# Mutating a minibinder against an archaeal acyl-CoA-binding protein

The target was an acyl-CoA-binding protein from Archaea.

Target sequence: MNLSKRFERSSRRVWRLKEKPDDSTLLDLYALYKQATEGDAKSPHPIPDGMVGMAKWRAWRRLRGTSVEEAMVRYCELVDSLMNRSGSPASPS

Starting binder sequence: QSELEKLRERKEFFVSIMGDMMVDQVAEYLKNGNKEEAKKLFKEFMKHMKGKLKSFDEEFEKLIKKLEQ

Computed backbone of the complex, before any changes:
């Protein structure tokens, strides 16, 4: 299966997650998706609005220089990890 | 009070990020002429967000009860 096809499938699978990811994982998903679809965060960038906007911009900006292909791979791996955990409780006690 | 504000911020964070990714995915399907996939994605998003937002409401209720003790 080619990388583009894998990336598209992973992007749809995120909507099937049973549990809400924590904030750092949400930022990783966002930043990798933006890097994979738009490349490096562009400059000048609109001033981020509020704490959430600042966090999104910082997360995406930190990926500058990451290739589209690498961002796609890392996104798919993150989604795979989340889906493997959410298939059953990650830490049943 | 800071626990309630942290939960509110987590909810806003979740909504903002998931919403952005949905809009971007829908836009990509529409750009490629895939109208049926765009509609399916939007319906899936709406279903999941409704459940997750209800889950946040339940967390708020539990926290308020805890603080009343």
């Amino acid at each position: 299966m080619n990388l583009s096809k894998r990336f598209e499938r992973s992007s749809r699978r995120v909507w099937r997650l049973k549990e809400k990811p924590d904030d750092s994982t949400l930022l990783d998903l966002y930043a990798l998706y933006k890097q994979a679809t738009e490349g490096d965060a562009k400059s000048p960038h609109p001033i981020p609005d509020g704490m959430v906007g600042m966090a999104k911009w910082r997360a995406w900006r930190r990926l500058r220089g990451t290739s589209v292909e690498e961002a796609m791979v890392r996104y798919c791996e993150l989604v795979d990890s989340l889906m493997n955990r959410s298939g059953s409780p990650a830490s049943p006690s | 009070q800071s626990e309630l504000e942290k939960l509110r911020e987590r909810k806003e964070f979740f909504v903002s990020i998931m919403g952005d990714m949905m809009v971007d995915q829908v836009a990509e399907y529409l750009k490629n002429g895939n109208k049926e996939e765009a509609k399916k994605l939007f319906k899936e998003f709406m279903k999941h967000m409704k459940g997750k937002l209800k889950s946040f409401d339940e967390e708020f209720e539990k926290l308020i009860k805890k603080l009343e003790q």

All structures and effects reported here came from computational prediction, and none was measured.

1. In the F56L variant, the predicted interaction with the target was greatly weakened. Phe56, on the binder's second helix, had rested against Lys20 in a target loop, and with leucine the complex could no longer be modelled reliably. An aromatic ring may offer the long lysine side chain a broad surface that leucine cannot match. The starting design remained the incumbent.

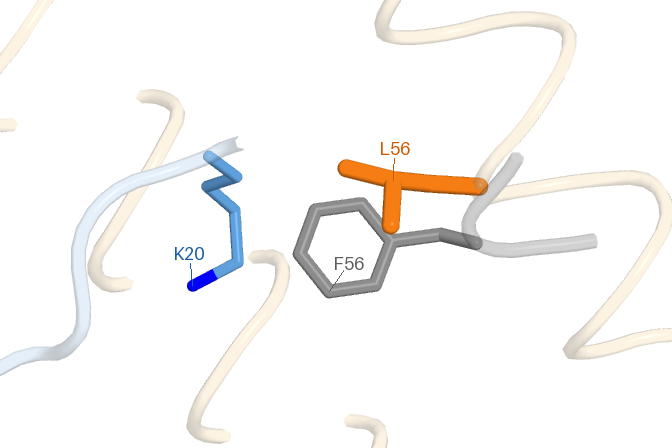
F56L near target Lys20, with the old side chain in gray, the new one in orange and target residues in blue. Each close-up shows one of several predicted models, with close polar atoms joined by dashes; the discussion ignores those that don't recur across predictions.

2. R10A vs. the incumbent: weaker predicted binding. Arg10, on the binder's first helix, had hydrogen-bonded to the backbone of target Pro21, whereas alanine made no lasting contact. Binder Ser55 also lost its hydrogen bond to target Lys20, suggesting that the mutation loosened the hold on this loop more widely.

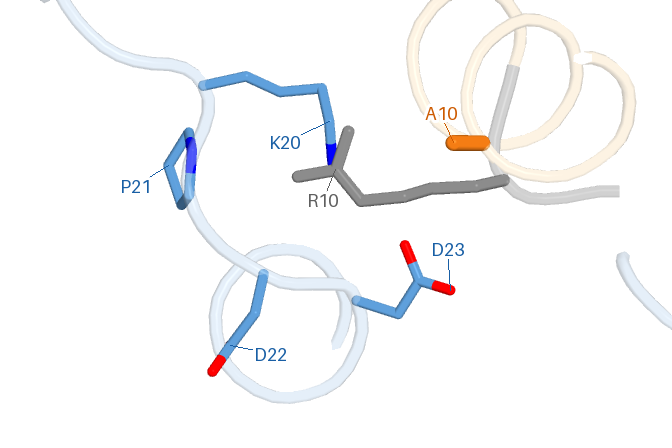
R10A with target Lys20, Pro21, Asp22 and Asp23.

3. I'd call E59R a predicted loser for binding the target. Glu59, on the second helix, had formed a salt bridge with target Lys20. Arginine put a positive charge near that lysine and found no stable partner, which probably explains the loss. Binder Ser55 let go of Lys20 too, and binder Ile17 came off target Leu27.

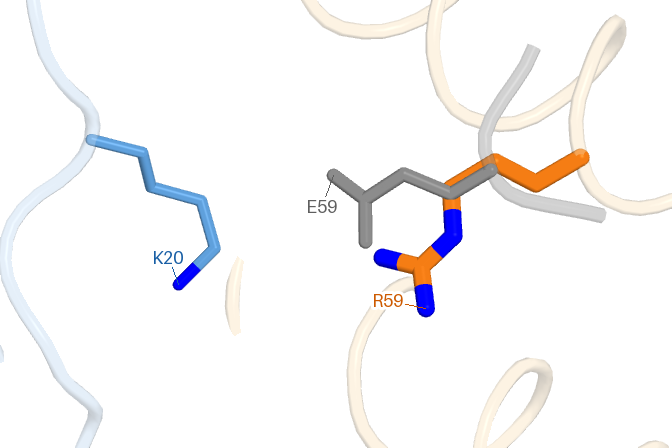
E59R with target Lys20.

4. With D20N, the modelled interaction was weakened. Asp20, on the first helix, had made a salt bridge with target Lys56, but asparagine only grazed that residue and target Tyr30. Since the two side chains are nearly the same size, the negative charge was probably what mattered.

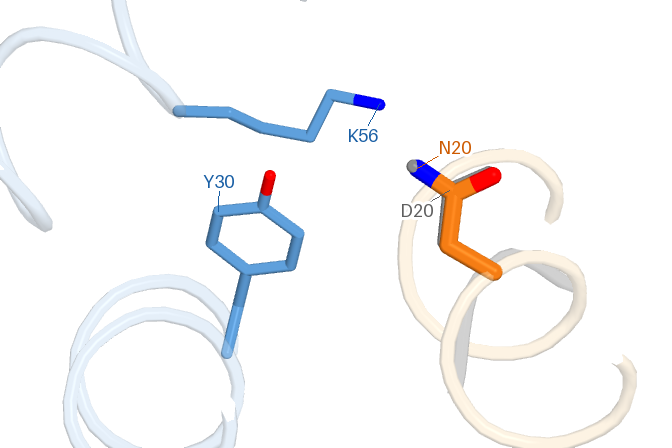
D20N with target Tyr30 and Lys56.

5. R10F was predicted to bind much more weakly than the incumbent. Phenylalanine has no side-chain donor to replace arginine's hydrogen bond to the backbone of target Pro21, and no dependable binding mode emerged. It fared worse than alanine, so a bulky nonpolar group may carry an added penalty beside this polar loop.

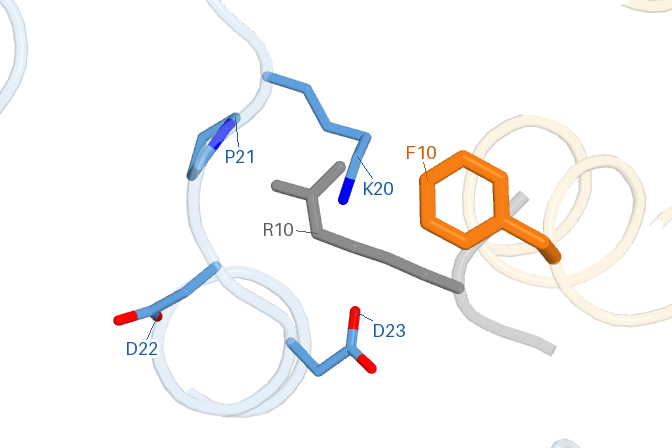
R10F with target Lys20, Pro21, Asp22 and Asp23.

6. I'd count F14P as a loss for predicted binding. Phe14, on the first helix, had lain against target Lys20 and Leu26, while proline touched Asp23 and Leu26. Binder Asp20 gained packing against target Lys56, but binder Ser16 lost its hydrogen bond there, and binder Leu41 and Glu44 both left target Arg12. Such scattered changes suggest that proline, which lacks the backbone NH a helix needs, shifted the binder's fit.

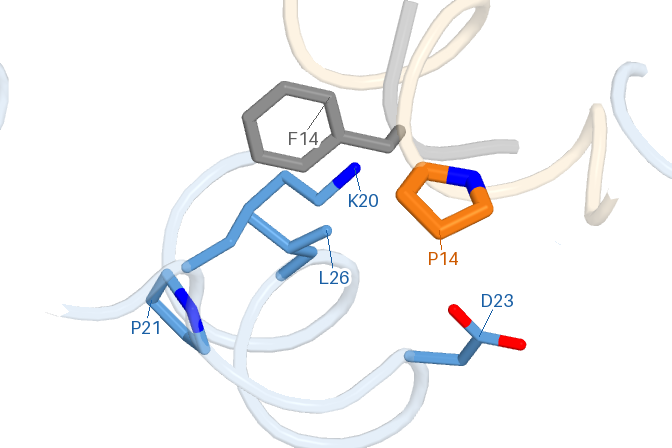
F14P with target Lys20, Pro21, Asp23 and Leu26.

7. In the F13D variant, the computed interaction was sharply weakened. Phe13, on the first helix, had covered a largely nonpolar patch formed by target Leu26, Leu27, Val52 and Ala55, with Asp23 alongside. Aspartate left the placement of the binder uncertain. It probably both removed hydrophobic packing and brought a like charge toward Asp23.

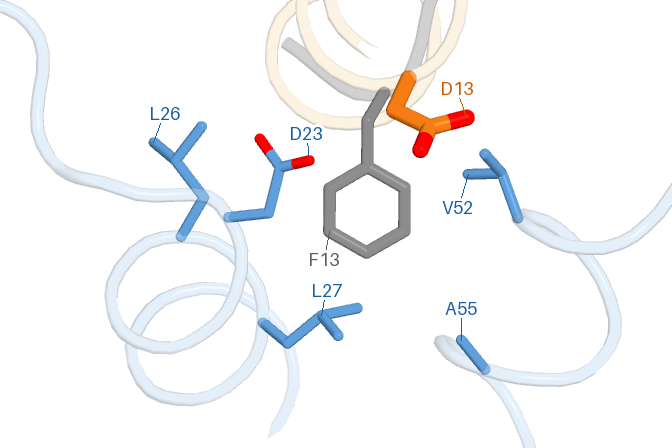
F13D with target Asp23, Leu26, Leu27, Val52 and Ala55.

8. K52M vs. the incumbent: much stronger predicted binding. Lys52, on the second helix, had hydrogen-bonded to the backbone of target Leu17 and leaned on target Lys20. Methionine instead lay along target Lys18, Glu19 and Lys20. Binder His48 moved its backbone hydrogen bond from target Trp15 to Leu17, while binder Ile17 lost touch with target Leu27. Methionine plausibly kept lysine's reach without pressing a positive charge against a lysine-rich loop. K52M was carried forward as the new incumbent.

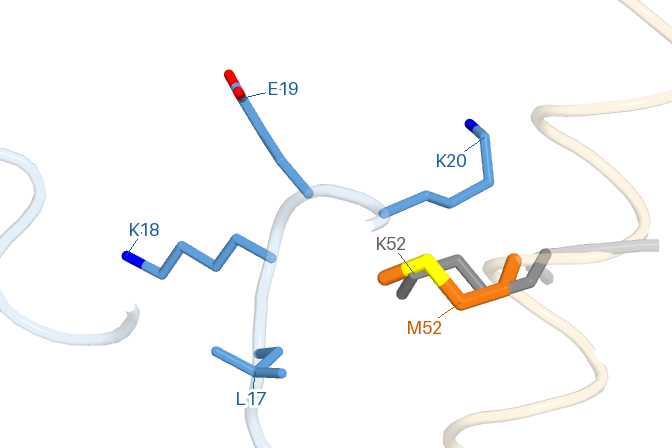
K52M with target Leu17, Lys18, Glu19 and Lys20.

9. I'd call R10S a setback for predicted binding. In the new incumbent, Arg10 merely brushed target Asp23, and serine made similarly faint contact with Asp23 and Lys20. Binder Ile17 regained target Leu27, but binder Ser55 and Glu59 both lost their bonds to target Lys20. As with alanine, the cost may have come from unsettling the neighboring contacts with the loop.

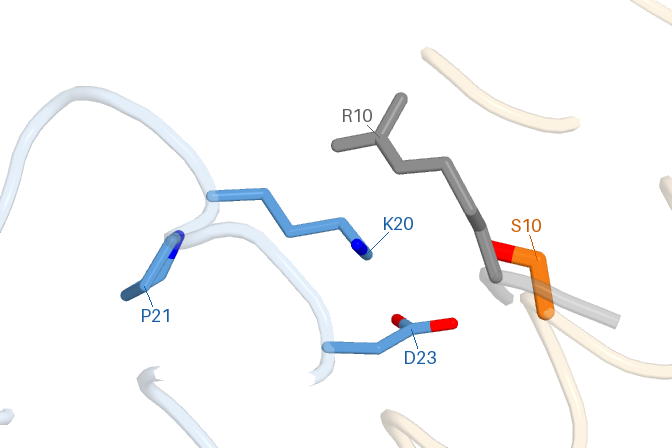
R10S with target Lys20, Pro21 and Asp23.

10. With I17P, the predicted interaction was greatly weakened. Ile17, midway along the first helix, had nestled against target Leu26, Tyr30 and Lys56. The proline variant could not be placed on the target with confidence. Proline probably gave up much of that packing while distorting the helix that carries many other contacts.

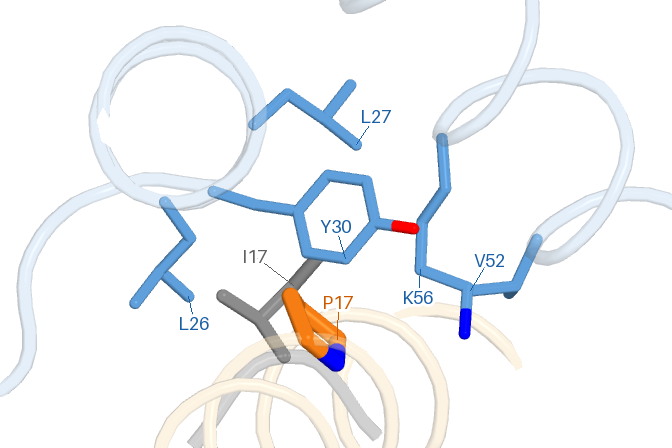
I17P with target Leu26, Leu27, Tyr30, Val52 and Lys56.

11. F56A vs. the incumbent: far weaker in the prediction. Alanine removed the ring that had lain against target Lys20, and no reliable complex was obtained. With leucine also falling far short, hydrophobicity alone seemed insufficient here. The ring may support the lysine, the binder's own fold or both.

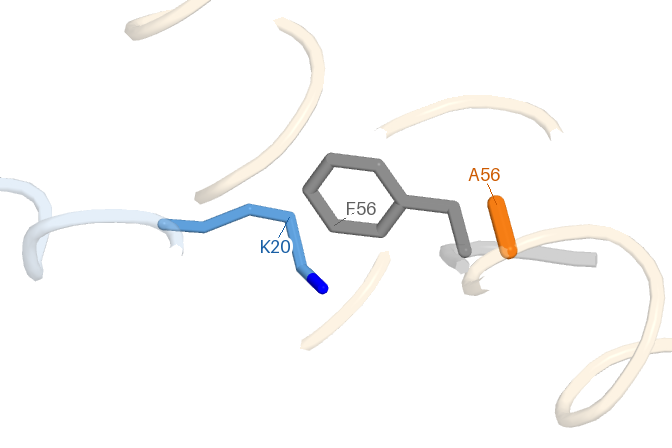
F56A near target Lys20, with the variant laid onto the earlier design's pose.

12. I'd rate E59K a heavy loser for predicted binding. Lysine gave up Glu59's salt bridge to target Lys20 and formed no persistent contact, and binder Ser55 again lost its hydrogen bond to Lys20. Both positive replacements had now produced this pattern, supporting the inference that the position needs a charge opposite to the target's lysine.

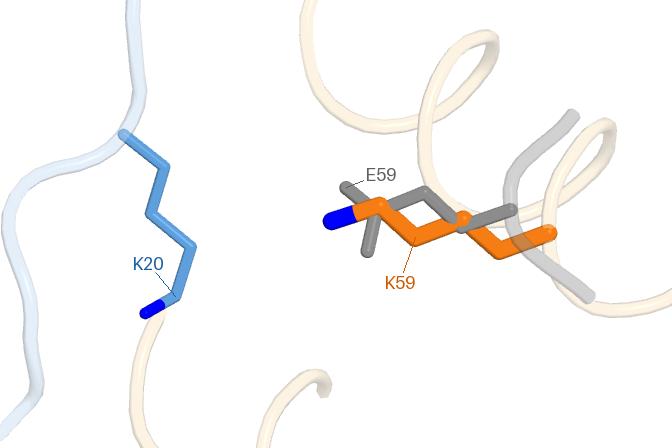
E59K with target Lys20.

13. In the Q25M variant, the modelled interaction was weakened. Gln25, on the first helix, had hydrogen-bonded to target Trp15 and the backbone of Ser11, while fitting against both residues and Tyr33. Methionine touched only Ser11 and Arg12. Around target Trp15, binder His48 and Met49 gained contacts while Met21 and Leu41 lost theirs. Binder Ile17 recovered target Leu27, but binder Glu37 lost its salt bridge to target Arg12. The new packing apparently could not repay the loss of an amide that both donates and accepts hydrogen bonds.

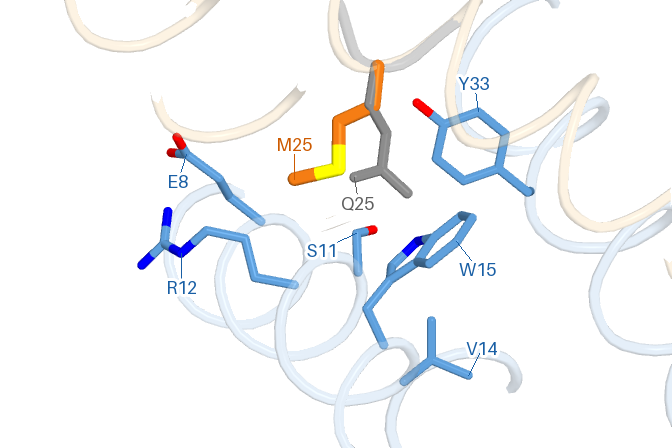
Q25M with target Ser11, Arg12, Trp15 and Tyr33 among the residues drawn.

14. Q25W was expected to bind far more weakly than the incumbent. Tryptophan reached target Phe7, Glu8, Ser11 and Tyr33 and hydrogen-bonded to Ser11, but abandoned glutamine's contacts with Trp15. Binder Ile17, His48 and Met49 made the same gains as with Q25M. However, binder Met21 came away from target Trp15 and Leu29, and binder Phe14 from target Lys20. The large ring probably disturbed a fit that suited the slimmer amide.

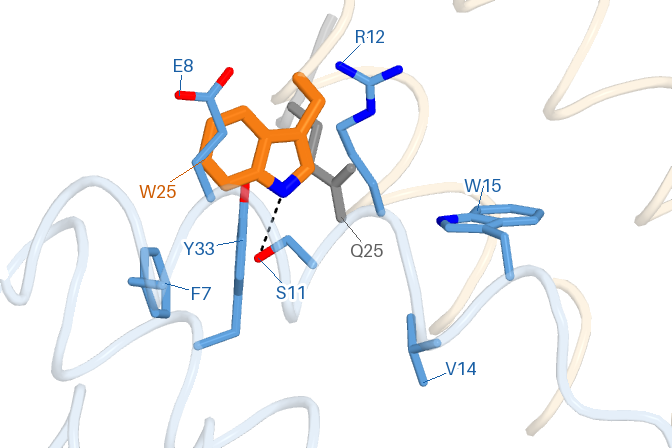
Q25W with target Phe7, Glu8, Ser11, Trp15 and Tyr33 among the residues drawn.

15. I'd call R10I a severe loss for predicted binding. Although Arg10 had only skimmed target Asp23, isoleucine left no trustworthy model of the complex, and so faint a contact does not explain so large an effect. Across this position, small replacements cost less than large hydrophobic ones, perhaps because the surroundings favor a polar, flexible side chain.

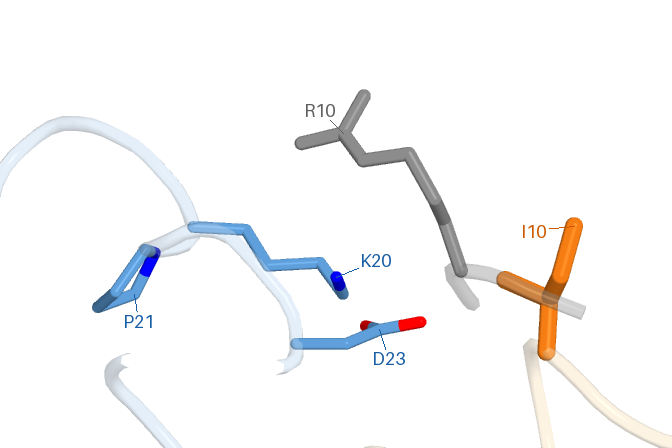
R10I with target Lys20, Pro21 and Asp23.

16. With M52L, the computed interaction was much weakened. Methionine had spanned target Lys18, Glu19 and Lys20, whereas leucine touched only Glu19. Binder Ile17 gained target Leu27 but lost Tyr30, and binder Leu41 left target Arg12. Leucine is also uncharged, so removing lysine's charge was probably only part of methionine's advantage. Its long, unbranched chain seemed to matter too.

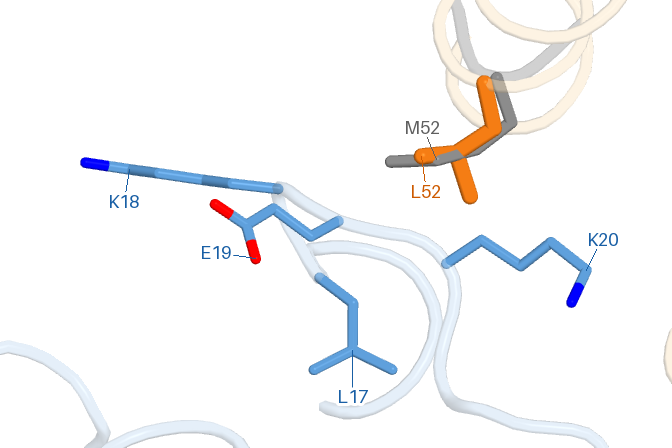
M52L with target Leu17, Lys18, Glu19 and Lys20.

17. E44S vs. the incumbent: much weaker predicted binding. Glu44, on the second helix, had formed a salt bridge with target Arg12, while serine made only glancing contact with target Trp15. Binder Glu37 lost its own bridge to Arg12, and binder Arg10 came close to the like charge of target Lys20. The two glutamates may hold the target's arginine jointly, so that removing one undid both bridges.

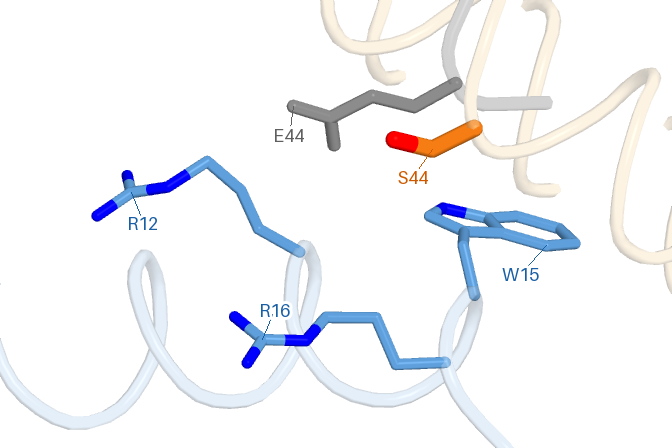
E44S with target Arg12, Trp15 and Arg16.

18. I'd judge I17K a major loser for predicted binding. In place of isoleucine's packing against target Leu26, Tyr30 and Lys56, there was no convincing bound arrangement. Lysine is normally comfortable in a helix, so the likelier problem was a positive charge in a largely nonpolar site beside Lys56. Like proline, it pointed to a need for a hydrophobic side chain that fills this space.

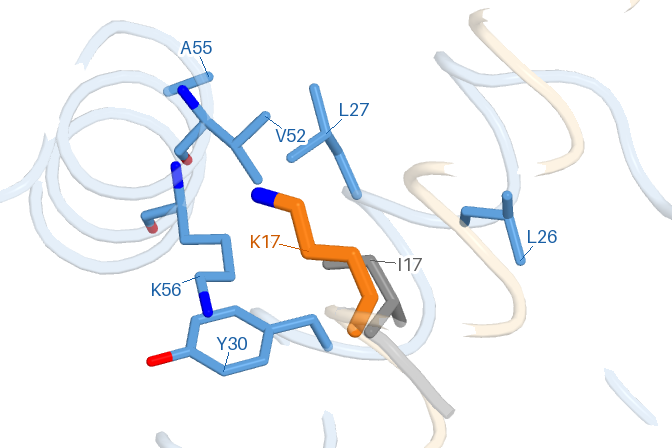
I17K near target Leu26, Tyr30 and Lys56, with the variant laid onto the earlier design's pose.

19. In the F13L variant, the predicted interaction with the target was strengthened. Leucine kept phenylalanine's contacts with target Asp23, Leu27 and Val52 but gave up Leu26. Binder Ile17 regained target Leu27, while binder Met21 lost target Leu29. Unlike aspartate, leucine kept the site hydrophobic, and its smaller size may have let the first helix settle better, though the contacts alone do not establish why. F13L was carried forward.

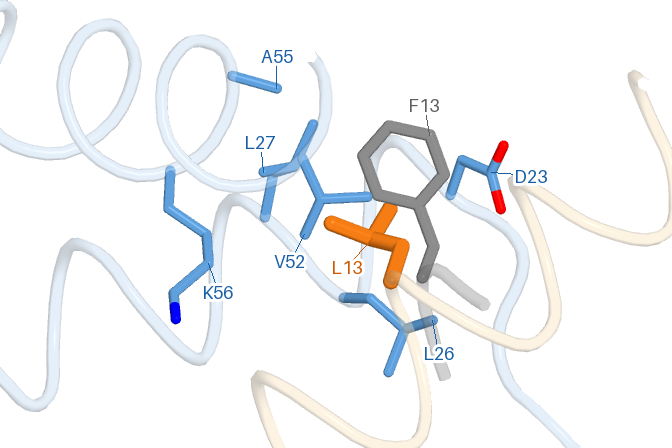
F13L with target Asp23, Leu26, Leu27 and Val52 among the residues drawn.

The best design overall was F13L+K52M, which had a confidently modelled interface and was predicted to bind far better than the starting design.

Final binder sequence: QSELEKLRERKELFVSIMGDMMVDQVAEYLKNGNKEEAKKLFKEFMKHMKGMLKSFDEEFEKLIKKLEQ

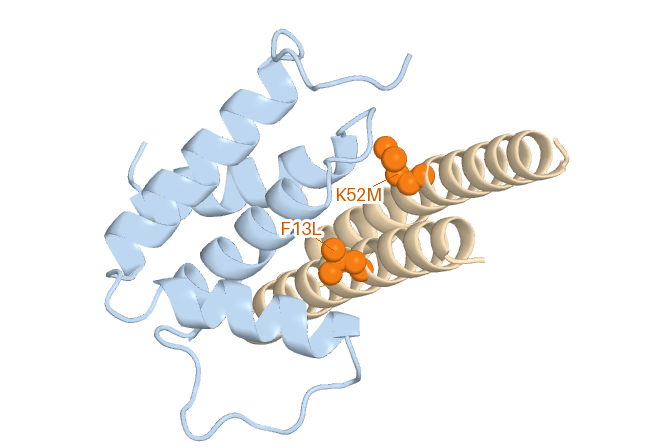
The final complex, with the target in pale blue, the binder in pale orange and the side chains changed by F13L+K52M as orange spheres.

On the binder's first helix, the predictions favored aliphatic side chains at positions 13 and 17, covering target Leu26, Leu27, Tyr30 and Val52 between them. Beside these, they favored Phe14 over proline, a negative charge at position 20 for target Lys56, and glutamine at position 25 to hydrogen-bond with target Ser11 and Trp15. Binder Met18, Met21, Met22, Leu41, Phe45 and His48 also surrounded Trp15, although those positions were never mutated.

On the second helix, the predictions favored glutamate at position 44 for target Arg12 and a long, flexible, uncharged methionine at position 52 along the target's Lys18–Lys20 loop. Target Lys20 was best served by an aromatic ring at position 56 and an acid at position 59, accompanied by a hydrogen bond from binder Ser55. Arg10, on the first helix near this loop, outperformed every replacement tried despite its slight direct contact.

The predictions disfavored proline within the first helix, charges at positions 13 and 17, positive residues at 52 and 59, and bulky hydrophobic groups at 10. They also penalized neutralizing the acids at 20 and 44, exchanging the amide at 25 for extra packing, and putting smaller nonpolar side chains in place of Met52 or Phe56.